# Tuning a nanobody against a DUF465 domain-containing protein

Target, a DUF465 domain-containing protein: MTIEARVRELDQRHQSLKSIIAREERSPSVDSLYLKELKRKKLKLKEEIERIKTVQRQELETIQ

Starting nanobody, numbered sequentially along the chain: QVQLQESGGGLVQPGGSLRLSCAASGFTLSDYDMSWVRQAPGEGREWVSDIGGRIRITFYADSVKGRFTIARDNVKNTLYLLMDSLKSDDTAVYYCARKIPGLWYKAFAYDHWGQGTQVTVSS

All structures and effects described here were predicted by a model, and none was tested in the laboratory.

## The CDR2 and CDR3 surfaces

For the p.Ile55Pro and p.Lys106Glu variant, predicted affinity held steady, and the starting nanobody remained the working design. In CDR2, proline covered the same target residues as isoleucine: Tyr34, Glu37, Leu38 and Lys41. In CDR3, the charge reversal turned a salt bridge with target Glu48 into a like-charge pairing, but removed one with target Arg51, so these effects may have cancelled.

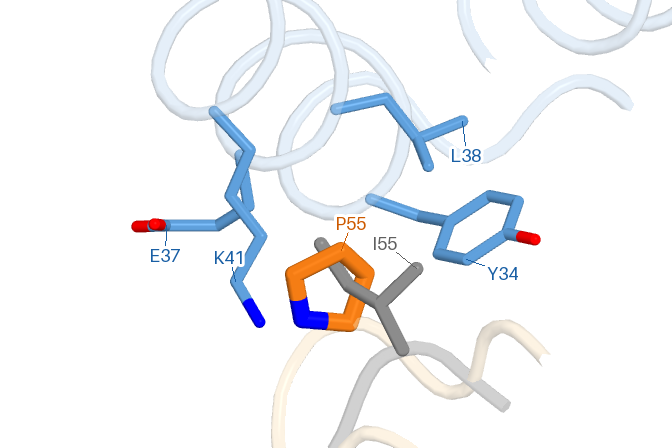
The p.Ile55Pro site, with the old side chain gray, the new one orange, and target Tyr34, Glu37, Leu38 and Lys41 blue. The close-ups each come from a single predicted structure, whose polar contacts are dashed; the description keeps to bonds found in a majority of the models.

Against the working design, p.Phe59Gln was predicted to bind more weakly. This CDR2 phenylalanine had rested on target Arg13 and Ser16. Losing its flat surface may have mattered, but the variant could not be placed reliably, leaving glutamine's contacts unknown.

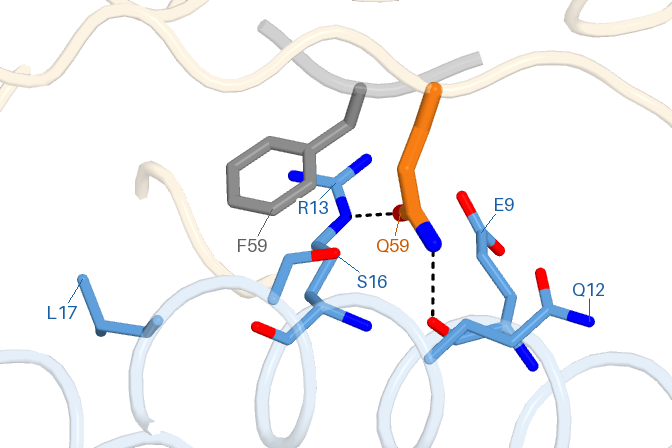
Binder p.Phe59Gln with target Glu9, Gln12, Arg13, Ser16 and Leu17.

The next change was p.Arg56Met, and the computed verdict was neutral for binding. Neither side chain at this CDR2 position kept a lasting contact with the target, and arginine stayed.

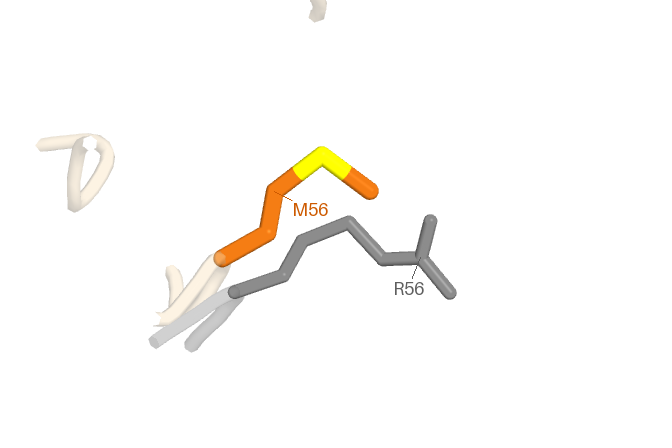
Binder p.Arg56Met, with no target residue close enough to draw.

For the p.Lys106Trp variant, modelled affinity declined. Lysine had lain against target Glu48 and paired with its charge, something a bulky, neutral ring could not reproduce. No dependable complex emerged to confirm that explanation.

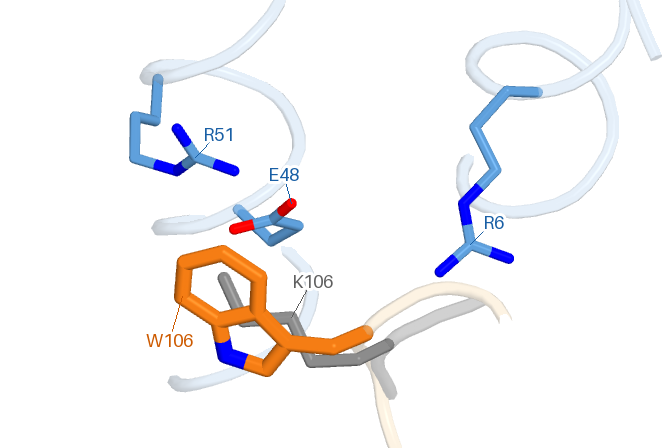
Binder p.Lys106Trp with target Arg6, Glu48 and Arg51.

Compared with the working design, the CDR3 pair p.Tyr105Leu and p.Phe108Tyr gave weaker predicted binding. Tyr105 had leaned on target Lys44 and Glu48 and made a backbone hydrogen bond with Arg6, while Phe108 only grazed target Met1. The variant's placement was uncertain, and neither mutation could be blamed alone.

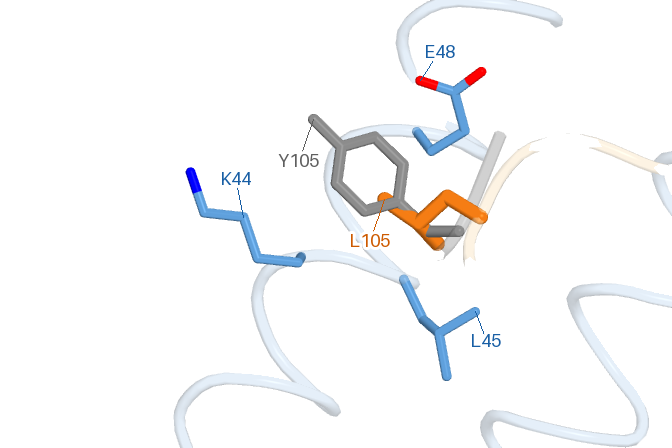
Binder p.Tyr105Leu with target Lys44, Leu45 and Glu48.

The step combining p.Ile55Pro and p.Leu103Gln was computed to stabilize binding, and both mutations entered the working design. Proline kept target Tyr34, Glu37 and Lys41 but let go of Leu38, while CDR3 position 103 made no persistent contact before or after. Framework Trp47 and Asp62 gained contacts with target Gln12, yet salt bridges to target Lys41 and Glu48 disappeared, as did binder Tyr105's backbone hydrogen bond. This mixed exchange did not clearly explain the gain.

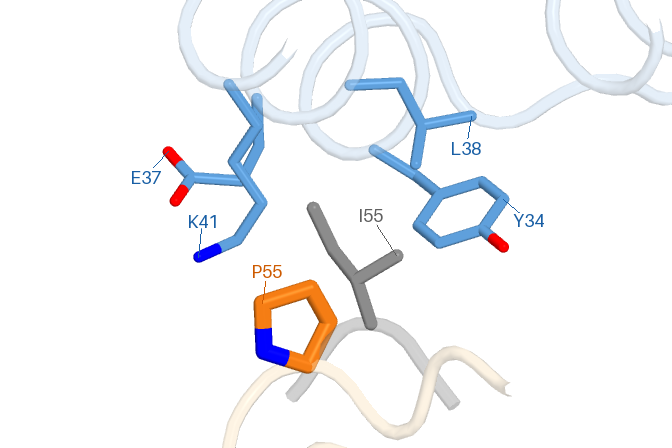
Binder p.Ile55Pro with target Tyr34, Glu37, Leu38 and Lys41.

## The base of CDR3 and the CDR2 patch

For the p.Ala109Ser variant, expected affinity was essentially unchanged, and alanine stayed. Neither residue engaged the target consistently, so the added hydroxyl had no evident partner there.

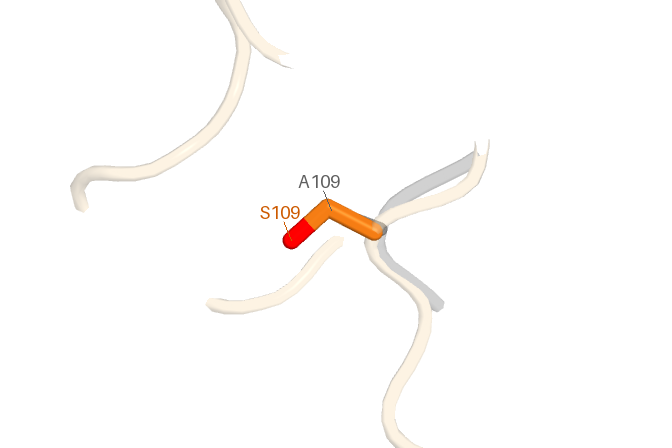
Binder p.Ala109Ser, with no target residue close enough to draw.

Relative to the working design, p.Lys99Trp came out weaker in prediction. Lysine had sat near the like charge of target Arg13, whereas tryptophan packed against that arginine. Other contacts formed too, but binder Trp104 lost target Lys44. The large ring may have disturbed the fit of CDR3 even while removing a repulsion.

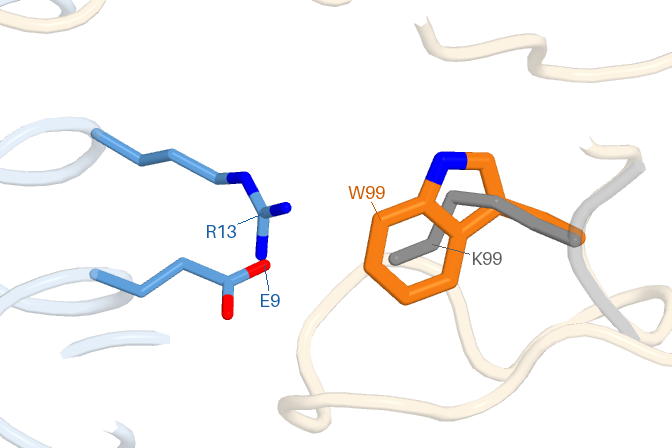
Binder p.Lys99Trp with target Glu9 and Arg13.

Together, p.Pro55Val, p.Ile57Pro and p.Gln103Leu were predicted to destabilize binding. Valine only skimmed the target patch around Tyr34 where proline had been seated. Position 57 kept target Leu38 and traded Lys41 for Ile20, and position 103 still had no stable partner. Looser CDR2 packing plausibly outweighed binder Lys106's restored salt bridge, though no mutation was isolated.

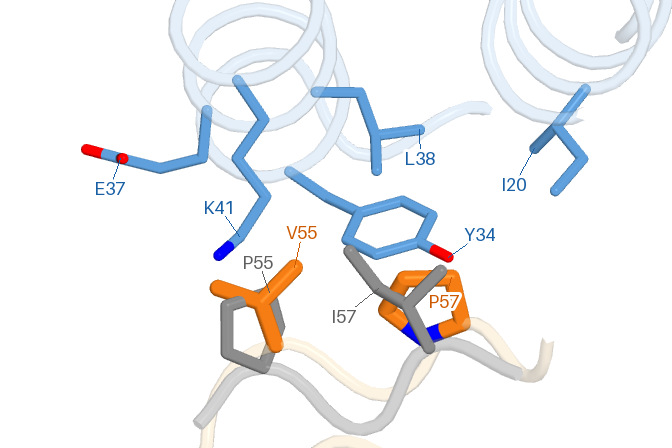
Binder p.Ile57Pro and p.Pro55Val with target Ile20, Tyr34, Glu37, Leu38 and Lys41.

For the p.Lys99Arg variant, predicted affinity improved greatly, and the mutation was carried forward. Arginine remained near target Arg13 but also formed a salt bridge with target Glu9, and binder Trp104 gained a backbone hydrogen bond with Arg13. Its longer reach and broad guanidinium group probably let it engage a carboxylate that lysine had missed.

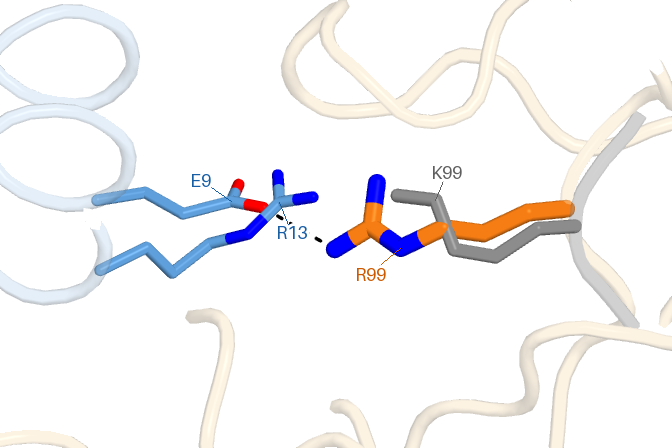
Binder p.Lys99Arg with target Glu9 and Arg13.

## CDR2 along the target helices

Against this new working design, p.Phe59Gly was far weaker in modelled binding. Phenylalanine had covered target Arg13, Ser16 and Leu17, whereas glycine scarcely reached Ser16, and binder Trp47 also lost its hold on Arg13. Removing the whole side chain probably left a gap and made the backbone more flexible.

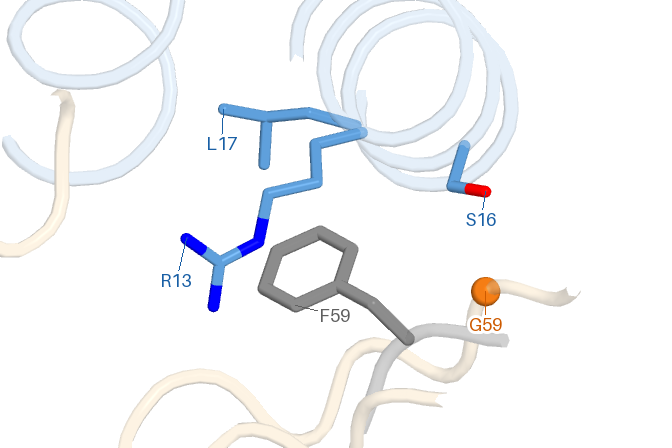
Binder p.Phe59Gly with target Arg13, Ser16 and Leu17.

For the reversion p.Pro55Ile, the computed verdict was neutral, so proline stayed. Both residues sat against target Tyr34, Glu37 and Lys41, suggesting that either nonpolar shape served. This also cautioned against crediting proline alone for its earlier gain alongside Gln103.

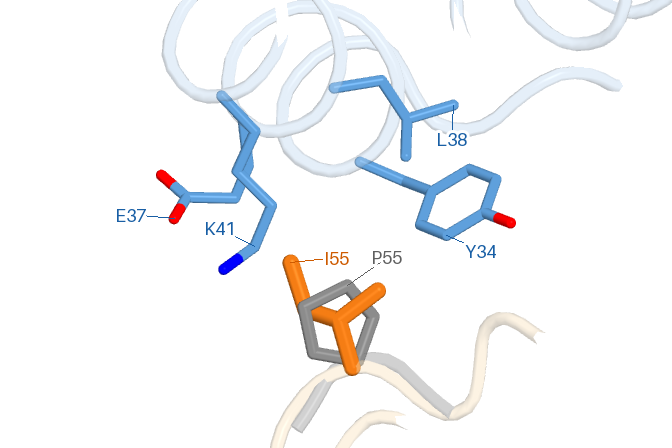
Binder p.Pro55Ile with target Tyr34, Glu37, Leu38 and Lys41.

For the variant carrying p.Asp50Pro, p.Ile57Met and p.Tyr110Phe, predicted affinity fell sharply. Asp50 had formed a salt bridge with target Arg13, Ile57 had contacted target Leu38, and Tyr110 in CDR3 had brushed target Glu9. Replacing the acid with a backbone-constraining proline was a plausible cause, but the combined changes and the lack of a trustworthy complex left this open.

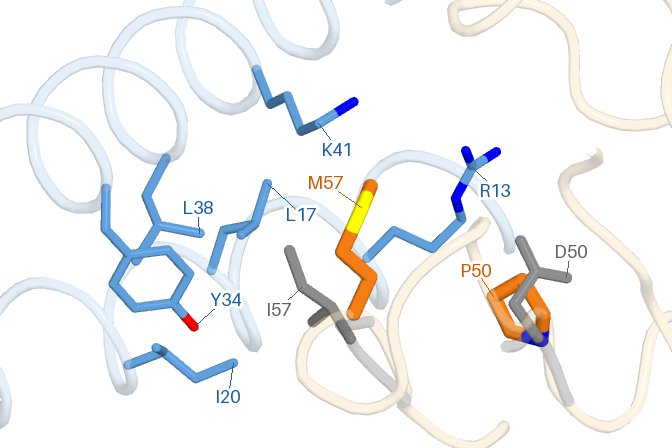
Binder p.Ile57Met and p.Asp50Pro, laid onto the earlier design's pose, with target Arg13, Leu17, Ile20, Tyr34, Leu38 and Lys41.

Compared with the working design, p.Ile57Leu, p.Phe59Ser and p.Gly102Asp together gave stronger predicted binding, and all were kept. Leucine spanned target Ile20 as well as Leu38, a good hydrophobic match. Serine retained only a light touch on target Arg13 and Ser16, but neighbouring binder Thr58 gained a backbone hydrogen bond with Ser16. CDR3 position 102 had no regular partner either way, and binder Pro55 lost target Glu37. The new contacts may have compensated for the missing ring, which was evidently dispensable in this combination.

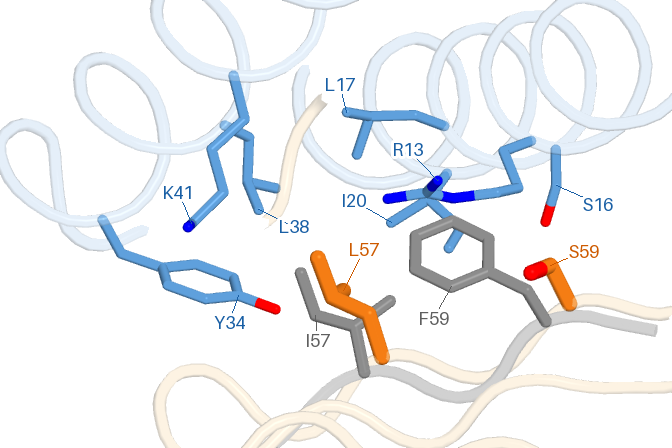
Binder p.Ile57Leu and p.Phe59Ser with target residues including Arg13, Ser16, Ile20 and Leu38.

## Packing and charge across both loops

The combination of p.Asp50Thr, p.Trp104Tyr and p.Ala107Leu was computed to be strongly destabilizing for binding. It removed the acid paired with target Arg13, shrank the ring lying across target Lys41, Lys44 and Leu45, and enlarged the small residue nestled against target Arg6 and Leu10. Lost charge pairing, reduced coverage or crowding could each have contributed, and the model found no convincing arrangement.

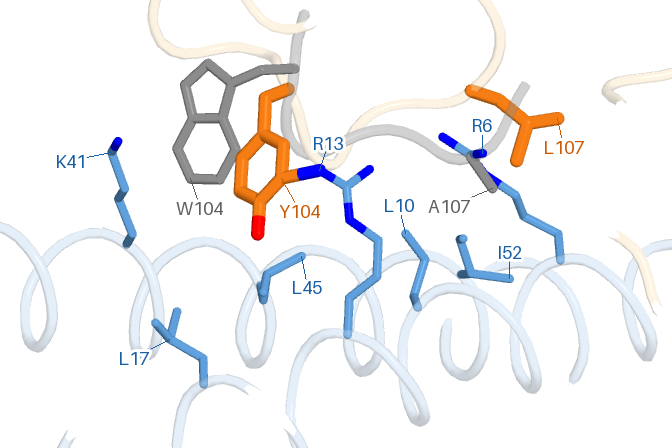
Binder p.Trp104Tyr and p.Ala107Leu with target residues including Arg6, Leu10, Arg13, Lys41 and Leu45.

For the p.Gly52Leu, p.Pro55Leu and p.Ser59Phe variant, expected affinity dropped steeply. Position 52, previously unengaged, reached target Lys41. Leu55 added target Glu37, Leu38 and a backbone hydrogen bond with Tyr34, and Phe59 settled on target Arg13. However, the nanobody shifted, breaking the contacts of its Trp47, Leu57 and Thr58 with target Gln12, Leu38 and Ser16, respectively. The added bulk may have bought local contacts at the expense of overall fit.

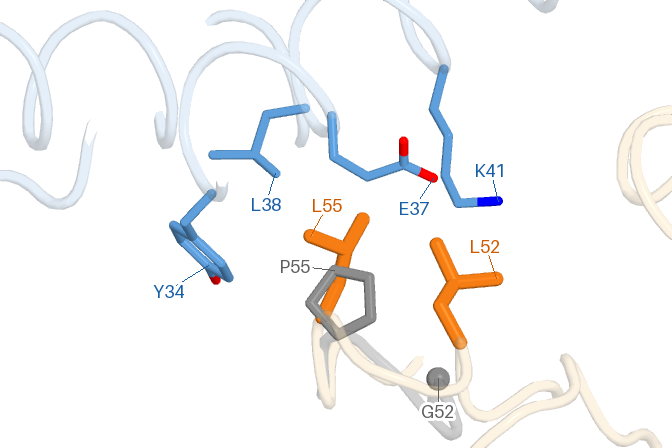
Binder p.Pro55Leu and p.Gly52Leu with target Tyr34, Glu37, Leu38 and Lys41.

Set against the working design, p.Arg99His was predicted to bind far more weakly. Histidine, shorter and mostly uncharged, lost the salt bridge with target Glu9 and hardly met target Arg13. The backbone hydrogen bonds of binder Thr58 and Ala107 with target Ser16 and Arg6 also vanished, suggesting that arginine helped seat both loops.

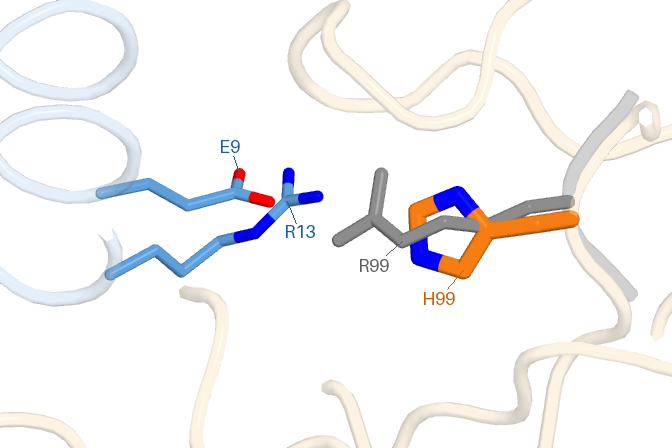
Binder p.Arg99His with target Glu9 and Arg13.

For p.Thr58Leu paired with p.Arg99His, the computed verdict was strongly destabilizing. Leu58 merely grazed target Ser16, without the hydrogen bond, and His99 held no target residue. The nanobody moved, its Trp47 leaving target Gln12 and Arg13 for Met1. Since histidine alone had already been very costly, leucine's share remained unclear.

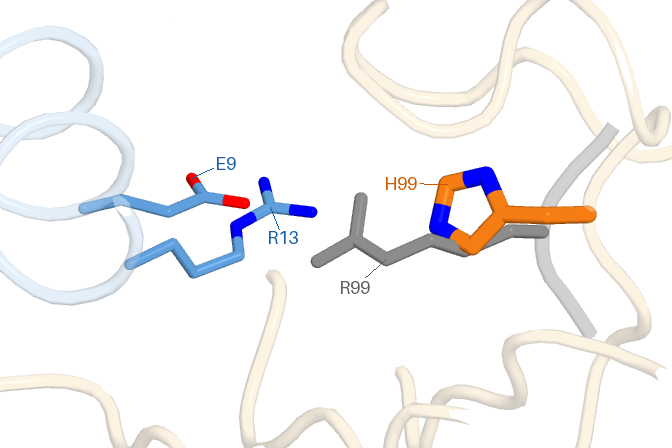
Binder p.Arg99His in the double mutant, with target Glu9 and Arg13.

## The whole interface

The best design carried p.Ile55Pro, p.Ile57Leu, p.Phe59Ser, p.Lys99Arg, p.Gly102Asp and p.Leu103Gln. It was predicted to bind far better than the starting nanobody, with a confidently modelled interface.

Its sequence: QVQLQESGGGLVQPGGSLRLSCAASGFTLSDYDMSWVRQAPGEGREWVSDIGGRPRLTSYADSVKGRFTIARDNVKNTLYLLMDSLKSDDTAVYYCARRIPDQWYKAFAYDHWGQGTQVTVSS

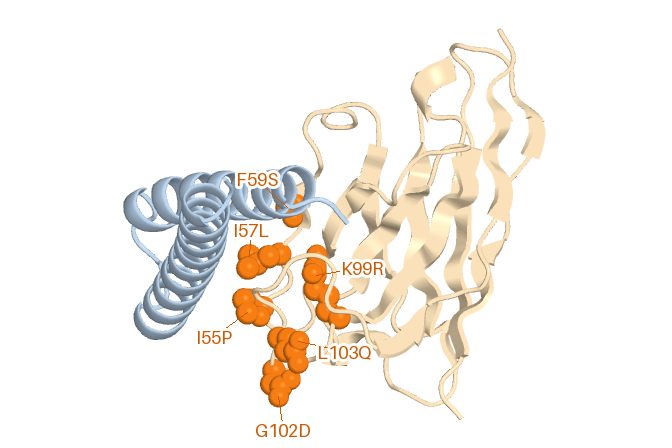
The final complex, with the target pale blue, the binder pale orange and side chains differing from the start as orange spheres.

The predictions favored a binder that met both charges of the target's Glu9 and Arg13 pair, using arginine at 99 and aspartate at 50. Arg99 had the clearest support, while Asp50 was only changed alongside other residues. In CDR2, they favored moderate nonpolar side chains: proline or isoleucine at 55 against target Tyr34 and Lys41, and leucine at 57 against target Ile20 and Leu38, beside Thr58's backbone hydrogen bond. The favored design also kept framework Trp47 and Asp62 at target Gln12, aromatic Trp104 and Tyr105 along the target helix from Lys41 to Glu48, and a small Ala107 by target Arg6 and Leu10, although none of these was varied alone.

The predictions argued against histidine or tryptophan at 99, tryptophan at 106, and enlarging several CDR2 residues at once. At 59 they disfavored glycine and glutamine in place of phenylalanine, while serine was accepted in the one combination that introduced it.